# Redesigning a minibinder against a FeoA domain protein

The starting design was a 93-residue minibinder that laid its first and third helices against a FeoA domain protein from Peptoniphilus.

Target sequence: MIIDRRNIMLSLLMAPIDKELKILKVKSNKLPTDSQAKHLNNLGFIEGSTLRVVSENNGNLIVNIKGARVAIGKDIASAFMVGELQ

Starting design: MSEEAKAFVQFLIGRLKEDFKDSYPDLDEEEIEKKVEIVKKKLNKYAAKEIEEFEKEAGGKDKKKDKDKVLEKFKNRLRKKLWDLFTSVAEKQ

Structure prediction before any mutation:
Amino acid sequence: MIIDRRNIMLSLLMAPIDKELKILKVKSNKLPTDSQAKHLNNLGFIEGSTLRVVSENNGNLIVNIKGARVAIGKDIASAFMVGELQ
Amino acid sequence: MSEEAKAFVQFLIGRLKEDFKDSYPDLDEEEIEKKVEIVKKKLNKYAAKEIEEFEKEAGGKDKKKDKDKVLEKFKNRLRKKLWDLFTSVAEKQ
């Protein structure tokens, strides 16, 4: 069986620091409100965007995305599945 | 400090099943559990060695800030190992 590596994804919570990654799937049911979901979307947290985790503390992440550093909590981070570029 | 390191290992292990299901939604439960167990065993083995090194390095530090930096490095080594193990096991389908 041929495995397409582009389908391999892990939770953003599991991502190594400073690894360039791509958002492959957004679990919208894990986002707390439509307003917060729209805000995250505007910051670039959408399928296809690239990001990098800058730091982590107890599941709270600082993420570099679209040229900005954005702080997100554990529950929000768990909504984003990430994988290798290309 | 050692408890935090061990807790982080369990945190990573606890996410494996959901992540494998997301990557391979068509695999049945038995296949998912086989993959989870393989990664779990390998990560635990790696982590046991890394915890020994973490305890030596953190034990040599007086300041909490320096101990926290040792813990951050340990956590990231575990994340990198997990990423490699997960992708390796996923590819062997």

Helix 1 ran along target Met9 to Met14 and offered acidic side chains to target Lys25, Lys27 and Lys30. Helix 3 covered a largely nonpolar surface including target Ile8, Leu10 and Pro16, with salt bridges to target Glu56 and Arg5 on either side. All structures and binding effects here were computed, so they are plausible estimates rather than measurements.

Substitutions were made in the binder, always on the best design so far, called the parent sequence.

## Helix 3 and the target's Leu10–Pro16 stretch

Design 1 combined Arg79→Glu, Leu82→Lys, Glu91→Ala and Gln93→Glu. Arg79 had covered target Met14, Ala15 and Pro16 and paired with target Glu56. Leu82 had touched target Met14, Glu91 had paired with target Arg5, and Gln93 had grazed target Ile3. The predicted interaction lost much of its strength. No reliable bound arrangement emerged, though an acid facing target Glu56 and a charge beside nonpolar target Met14 were plausible liabilities.

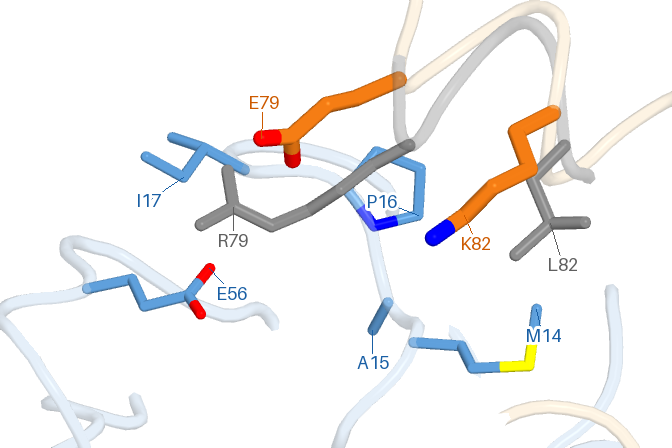
Arg79→Glu and Leu82→Lys, with old side chains in gray, new ones in orange, and target residues including Met14 and Glu56 in blue. Here and below, any dashes link polar atoms that lie close in one sampled model; only those that persist from model to model count as bonds in the text.

Design 2 made Asp19→Glu, where the aspartate had touched target Leu10 and hydrogen-bonded to the backbone of target Ser11. All told, it was predicted to bind about as before. The longer acid also reached target Met14 and the side chain of target Ser11, but binder Asp22 lost its salt bridge to target Lys25, perhaps offsetting this.

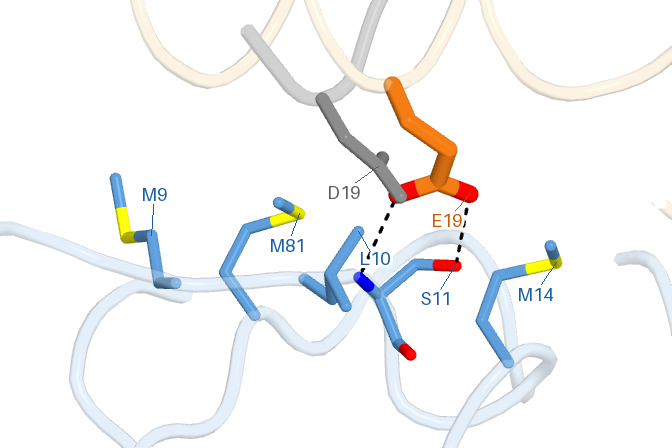
Asp19→Glu beside target Leu10, Ser11 and Met14.

Design 3 paired Arg79→Gln with Lys80→Phe; both old residues had rested on target Pro16. Binding was computed to weaken. Gln79 kept the packing and hydrogen-bonded to the backbone of target Leu13, while Phe80 reached target Lys19. However, neither binder position 79 nor 75 still paired with target Glu56, a likely cost.

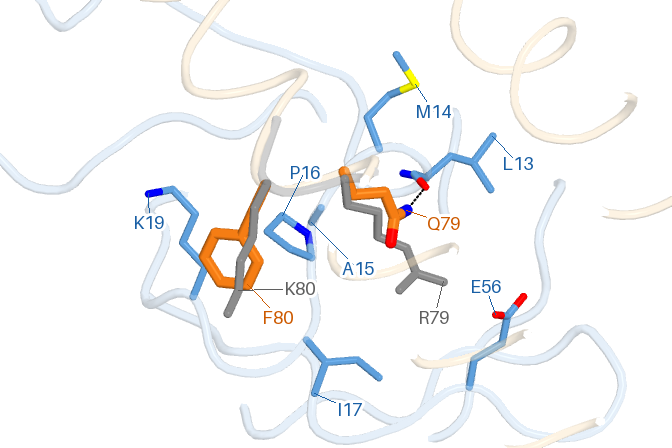
Arg79→Gln and Lys80→Phe near target Pro16, Lys19 and Glu56.

Design 4 changed the same pair with Arg79→Tyr and Lys80→Leu. Predicted binding deteriorated sharply. Tyr79 still covered target Met14 to Pro16, and Leu80 touched target Pro16, suggesting that packing could not replace the arginine's charge.

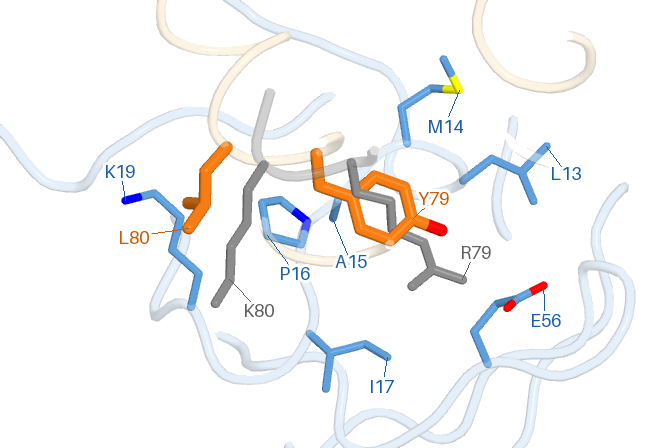
Arg79→Tyr and Lys80→Leu near target Met14, Pro16 and Glu56.

Design 5 carried Leu12→Glu, Arg15→His, Glu18→Asp and Arg79→His. Leu12 and Arg15, like Arg79, had leaned on target Met14, while Glu18 had paired with target Lys27 and Lys30. The set was predicted to impair binding greatly. Both histidines kept their packing, but Glu12 and Asp18 only skimmed the target. Lost salt bridges at binder positions 18 and 79 and lost nonpolar contact at 12 may all have contributed.

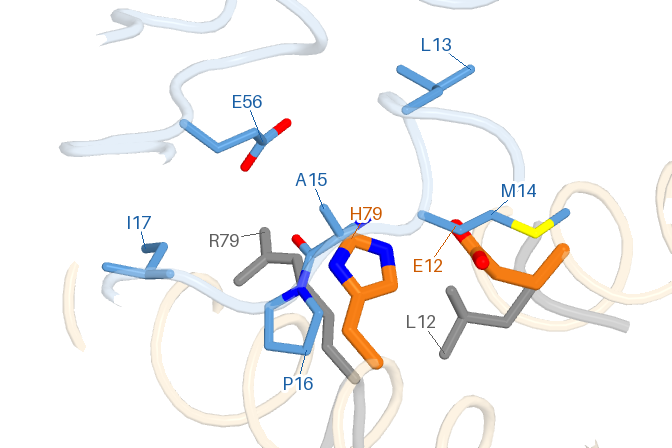
Arg79→His and Leu12→Glu around target Leu13, Met14 and Glu56.

## The target's lysines and nonpolar surface

Design 6 joined Glu18→Trp, at the acid facing target Lys27 and Lys30, with Phe86→Ile, at the ring spanning target Ile8 and Leu10. Modelled in complex, it seemed a weaker binder. Trp18 found no stable partner, Ile86 reached only target Leu10, and binder Leu82 left target Met14. Thinner packing, lost salt bridges or both could have been responsible.

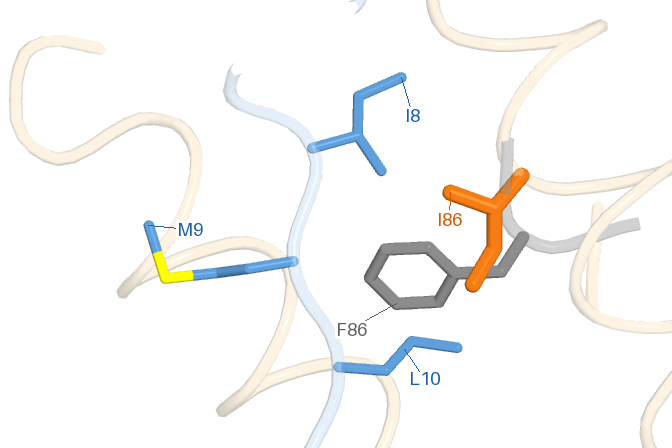
Phe86→Ile beside target Ile8, Met9 and Leu10.

Design 7 made Lys80→Tyr alone, at a contact with target Pro16. The predicted interaction kept roughly the strength of the parent sequence. Tyr80 added contact with target Lys19 as binder Trp83 lost it. Tolerance of a ring here pointed to Arg79→Gln as the likelier problem in design 3.

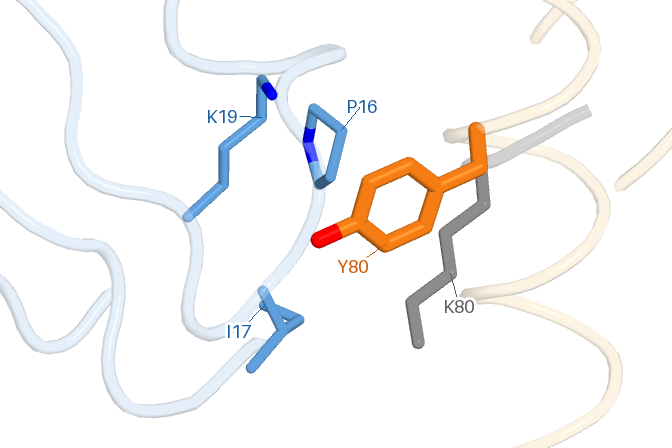
Lys80→Tyr beside target Pro16, Ile17 and Lys19.

Design 8 combined Glu18→Lys, reversing the charge opposite target Lys27 and Lys30, with Asn76→Ser. Asn76 had touched target Ile17 and hydrogen-bonded to its backbone. Overall, expected binding was little different. Lys18 sat near the like charge of target Lys30 and Ser76 hardly reached target Ile17, but binder Arg79 gained hydrogen bonds to the backbone of target Leu13 and Ala15, possibly compensating. The Glu18 salt bridges thus looked dispensable, casting suspicion on Phe86→Ile in design 6.

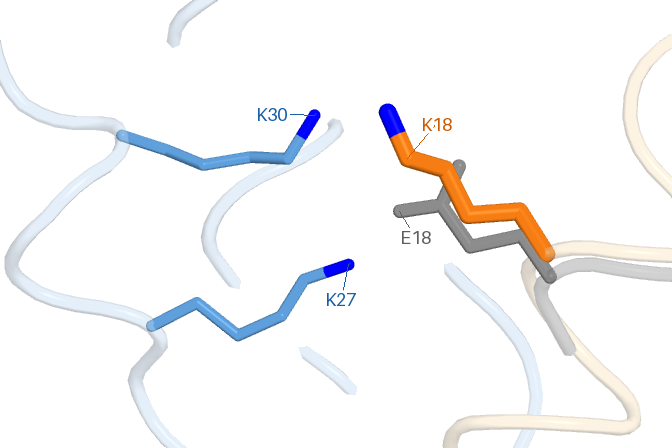
Glu18→Lys facing target Lys27 and Lys30.

Design 9 brought together Glu18→Asp, Asn76→Asp, Arg79→Ala and Phe86→Tyr, at residues whose partners had included target Lys27, Ile17, Glu56 and Ile8, respectively. The prediction was for much weaker binding. Asp76 kept its hydrogen bond and Tyr86 added one to the backbone of target Met9, but Asp18 disengaged and Ala79 touched only target Pro16. Losing the arginine's reach and charge probably mattered, although that change was not isolated.

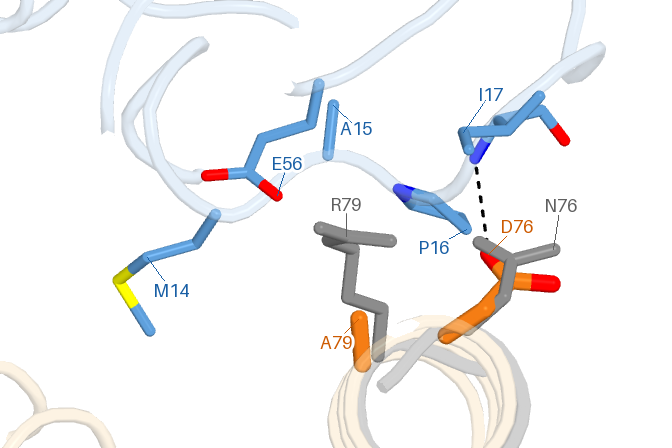
Arg79→Ala and Asn76→Asp near target Pro16, Ile17 and Glu56.

Design 10 carried Arg79→Glu, Lys80→Ile, Glu91→Met and Gln93→Lys, at contacts with target Glu56, Pro16, Arg5 and, faintly, Ile3. Computed binding deteriorated severely. The binder could not be placed with confidence, as in design 1, which also put an acid opposite target Glu56. The starting design remained the parent sequence.

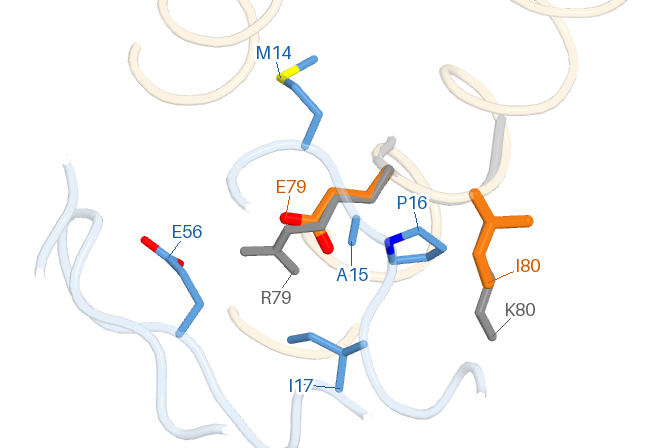
Arg79→Glu and Lys80→Ile near target Met14, Pro16 and Glu56.

## Around target Leu21 and Met9

Design 11 made Trp83→Tyr. The tryptophan had nestled among target Leu10, Ala15, Pro16, Lys19, Leu21, Val82 and Gly83, hydrogen-bonding to target Glu84. The substitution was predicted to improve binding and entered the parent sequence. The smaller ring kept the hydrogen bond but gave up target Ala15, Val82 and Gly83, while binder Arg79 gained bonds to the target backbone. These contacts did not clearly explain the gain.

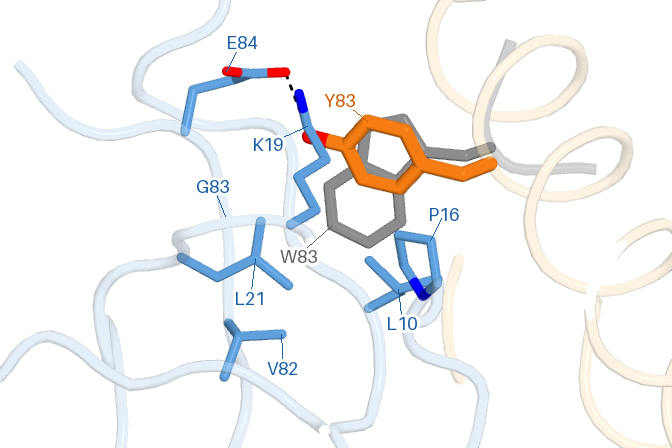
Trp83→Tyr among target Leu10, Pro16, Leu21 and Glu84.

Design 12 paired Ser23→Asn with the reversal Tyr83→Trp. Ser23 had hydrogen-bonded to the backbone of target Met9, and Tyr83 had sat against target Leu10, Pro16, Lys19 and Leu21. All told, it was predicted to bind more strongly and became the parent sequence. Asn23 kept the backbone bond, Trp83 recovered its broader packing, and binder Tyr24 met target Ile3. Only Ser23→Asn now differed from the start, so it appeared beneficial, perhaps by repositioning the adjacent loop.

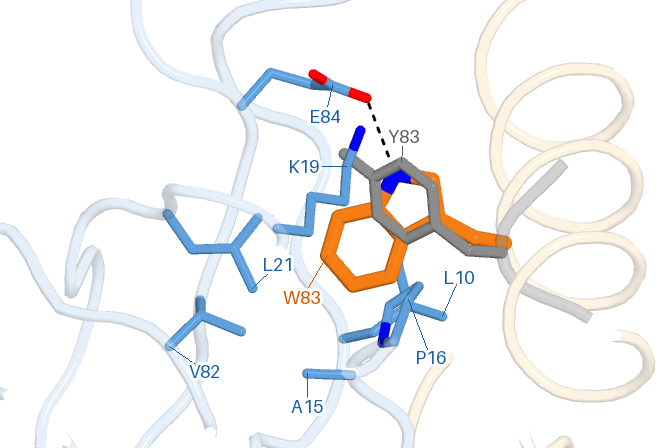
Tyr83→Trp among target Leu10, Ala15, Leu21 and Glu84.

Design 13 combined Leu12→Tyr, Asp19→Met, Asn76→Asp and Phe86→Met, at residues whose partners had included target Met14, Ser11, Ile17 and Ile8, respectively. Binding was computed to weaken greatly. Tyr12 and Asp76 preserved their contacts. Met19 reached target Met14 but lost the hydrogen bond to target Ser11, and binder Met86 and Thr87 both lost target Ile8. Either loss might have hurt.

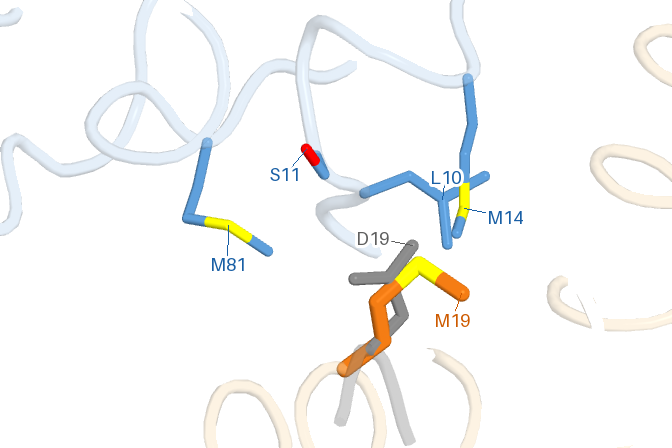
Asp19→Met beside target Leu10, Ser11 and Met14.

Design 14 made Asp22→Val, where the acid had paired with target Lys27 and touched target Met81. Predicted binding persisted essentially unchanged, and the parent sequence was kept. Val22 lay against target Met9 and Met81, apparently an even trade of charge pairing for nonpolar contact.

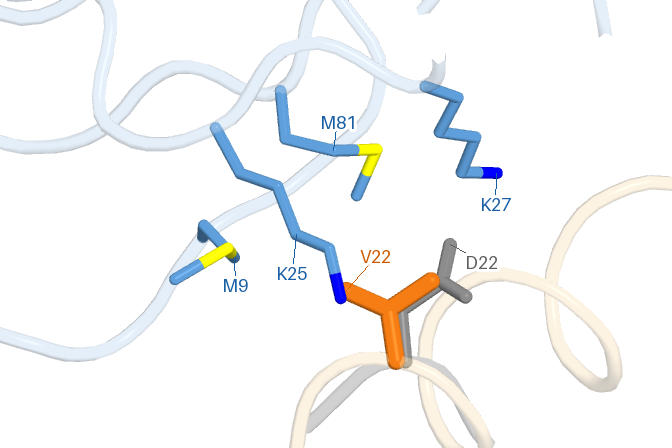
Asp22→Val near target Met9, Lys27 and Met81.

## The target's N-terminal segment

Design 15 carried Tyr24→Phe, Asp84→Glu, Thr87→Val and Glu91→Ala. Tyr24 had touched target Ile3, Thr87 target Ile8, and Glu91 target Arg5, while Asp84 had no lasting contact. The set was predicted to improve binding and was carried forward. Phe24 stayed on target Ile3, and binder Glu84 remained unengaged. Val87 touched target Arg5 and Ile8, and Ala91 formed a backbone-to-backbone hydrogen bond with target Ile3, which binder Gln93 also met. A less polar helix end may have let this target segment settle closer, but no substitution could be credited alone.

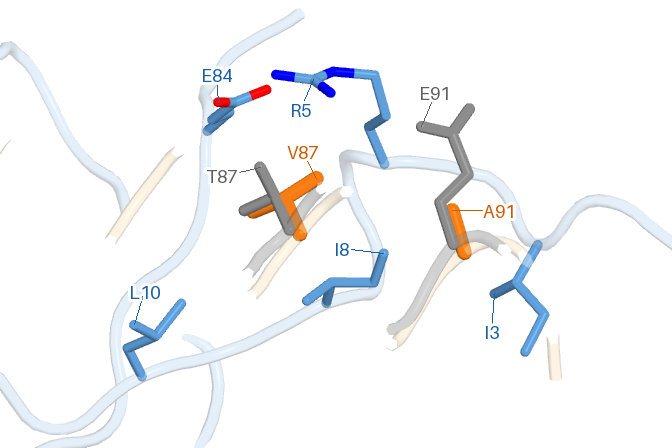
Glu91→Ala and Thr87→Val beside target Ile3, Arg5 and Ile8.

Design 16 combined Asn23→Phe, Lys75→Arg, Asn76→Lys and Val87→Glu. The asparagines had bonded to the backbone of target Met9 and Ile17, Lys75 had paired with target Glu56, and Val87 had touched target Arg5 and Ile8. In the modelled complex it seemed a weaker binder. Phe23 lay along target Asn7 to Met9, Arg75 engaged target Glu56 more extensively, and Lys76 paired with target Asp18. These gains were probably outweighed by losing the asparagines' hydrogen bonds and placing Glu87 near the like charge of target Glu84.

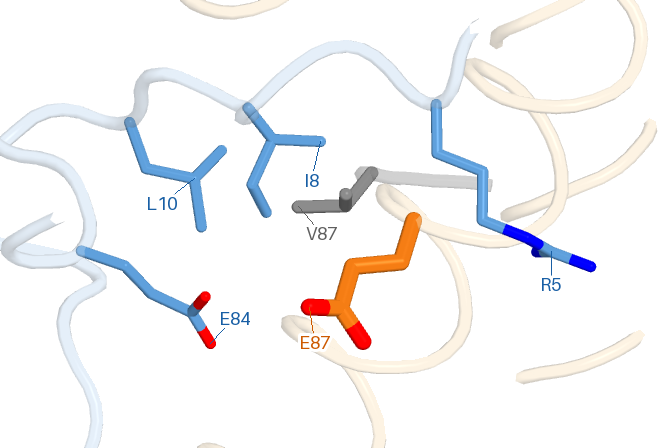
Val87→Glu near target Arg5, Ile8 and Glu84.

## The whole interface

Design 15 was the best overall, with a confidently modelled interface and far stronger predicted binding than the start. It carried Ser23→Asn, Tyr24→Phe, Asp84→Glu, Thr87→Val and Glu91→Ala.

Final design: MSEEAKAFVQFLIGRLKEDFKDNFPDLDEEEIEKKVEIVKKKLNKYAAKEIEEFEKEAGGKDKKKDKDKVLEKFKNRLRKKLWELFVSVAAKQ

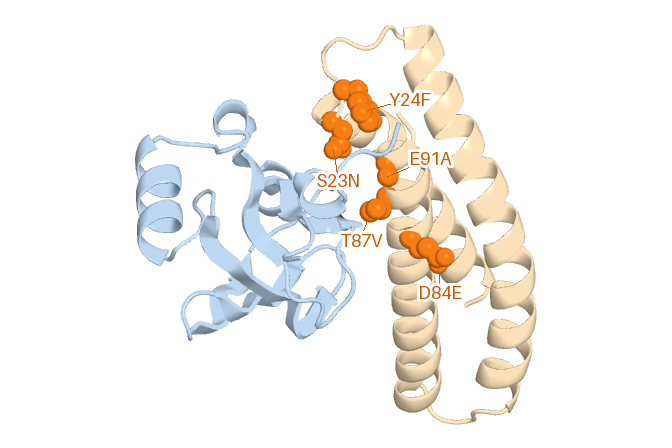
The final complex, with the target pale blue, the binder pale orange and side chains differing from the start as orange spheres.

On binder helix 3, the predictions favored arginine at 79, combining packing near target Pro16 with a salt bridge to target Glu56. Every design replacing it fared worse, though each had other substitutions. They also favored a hydrogen-bonding aromatic, tryptophan or tyrosine, at 83 and phenylalanine at 86 over target Ile8 and Leu10. Binder Asp19, Asn23 and Asn76 supplied polar partners for the target backbone, while nonpolar Phe24, Val87 and Ala91 together suited the target's N-terminal segment.

Binder positions 18, 22 and 80 each tolerated a change of character without a predicted gain. The predictions disfavored combinations that placed acids near target Glu56 or Glu84, replaced the leucines on target Met14 with charged residues, or traded hydrogen bonds to the target backbone for nonpolar bulk.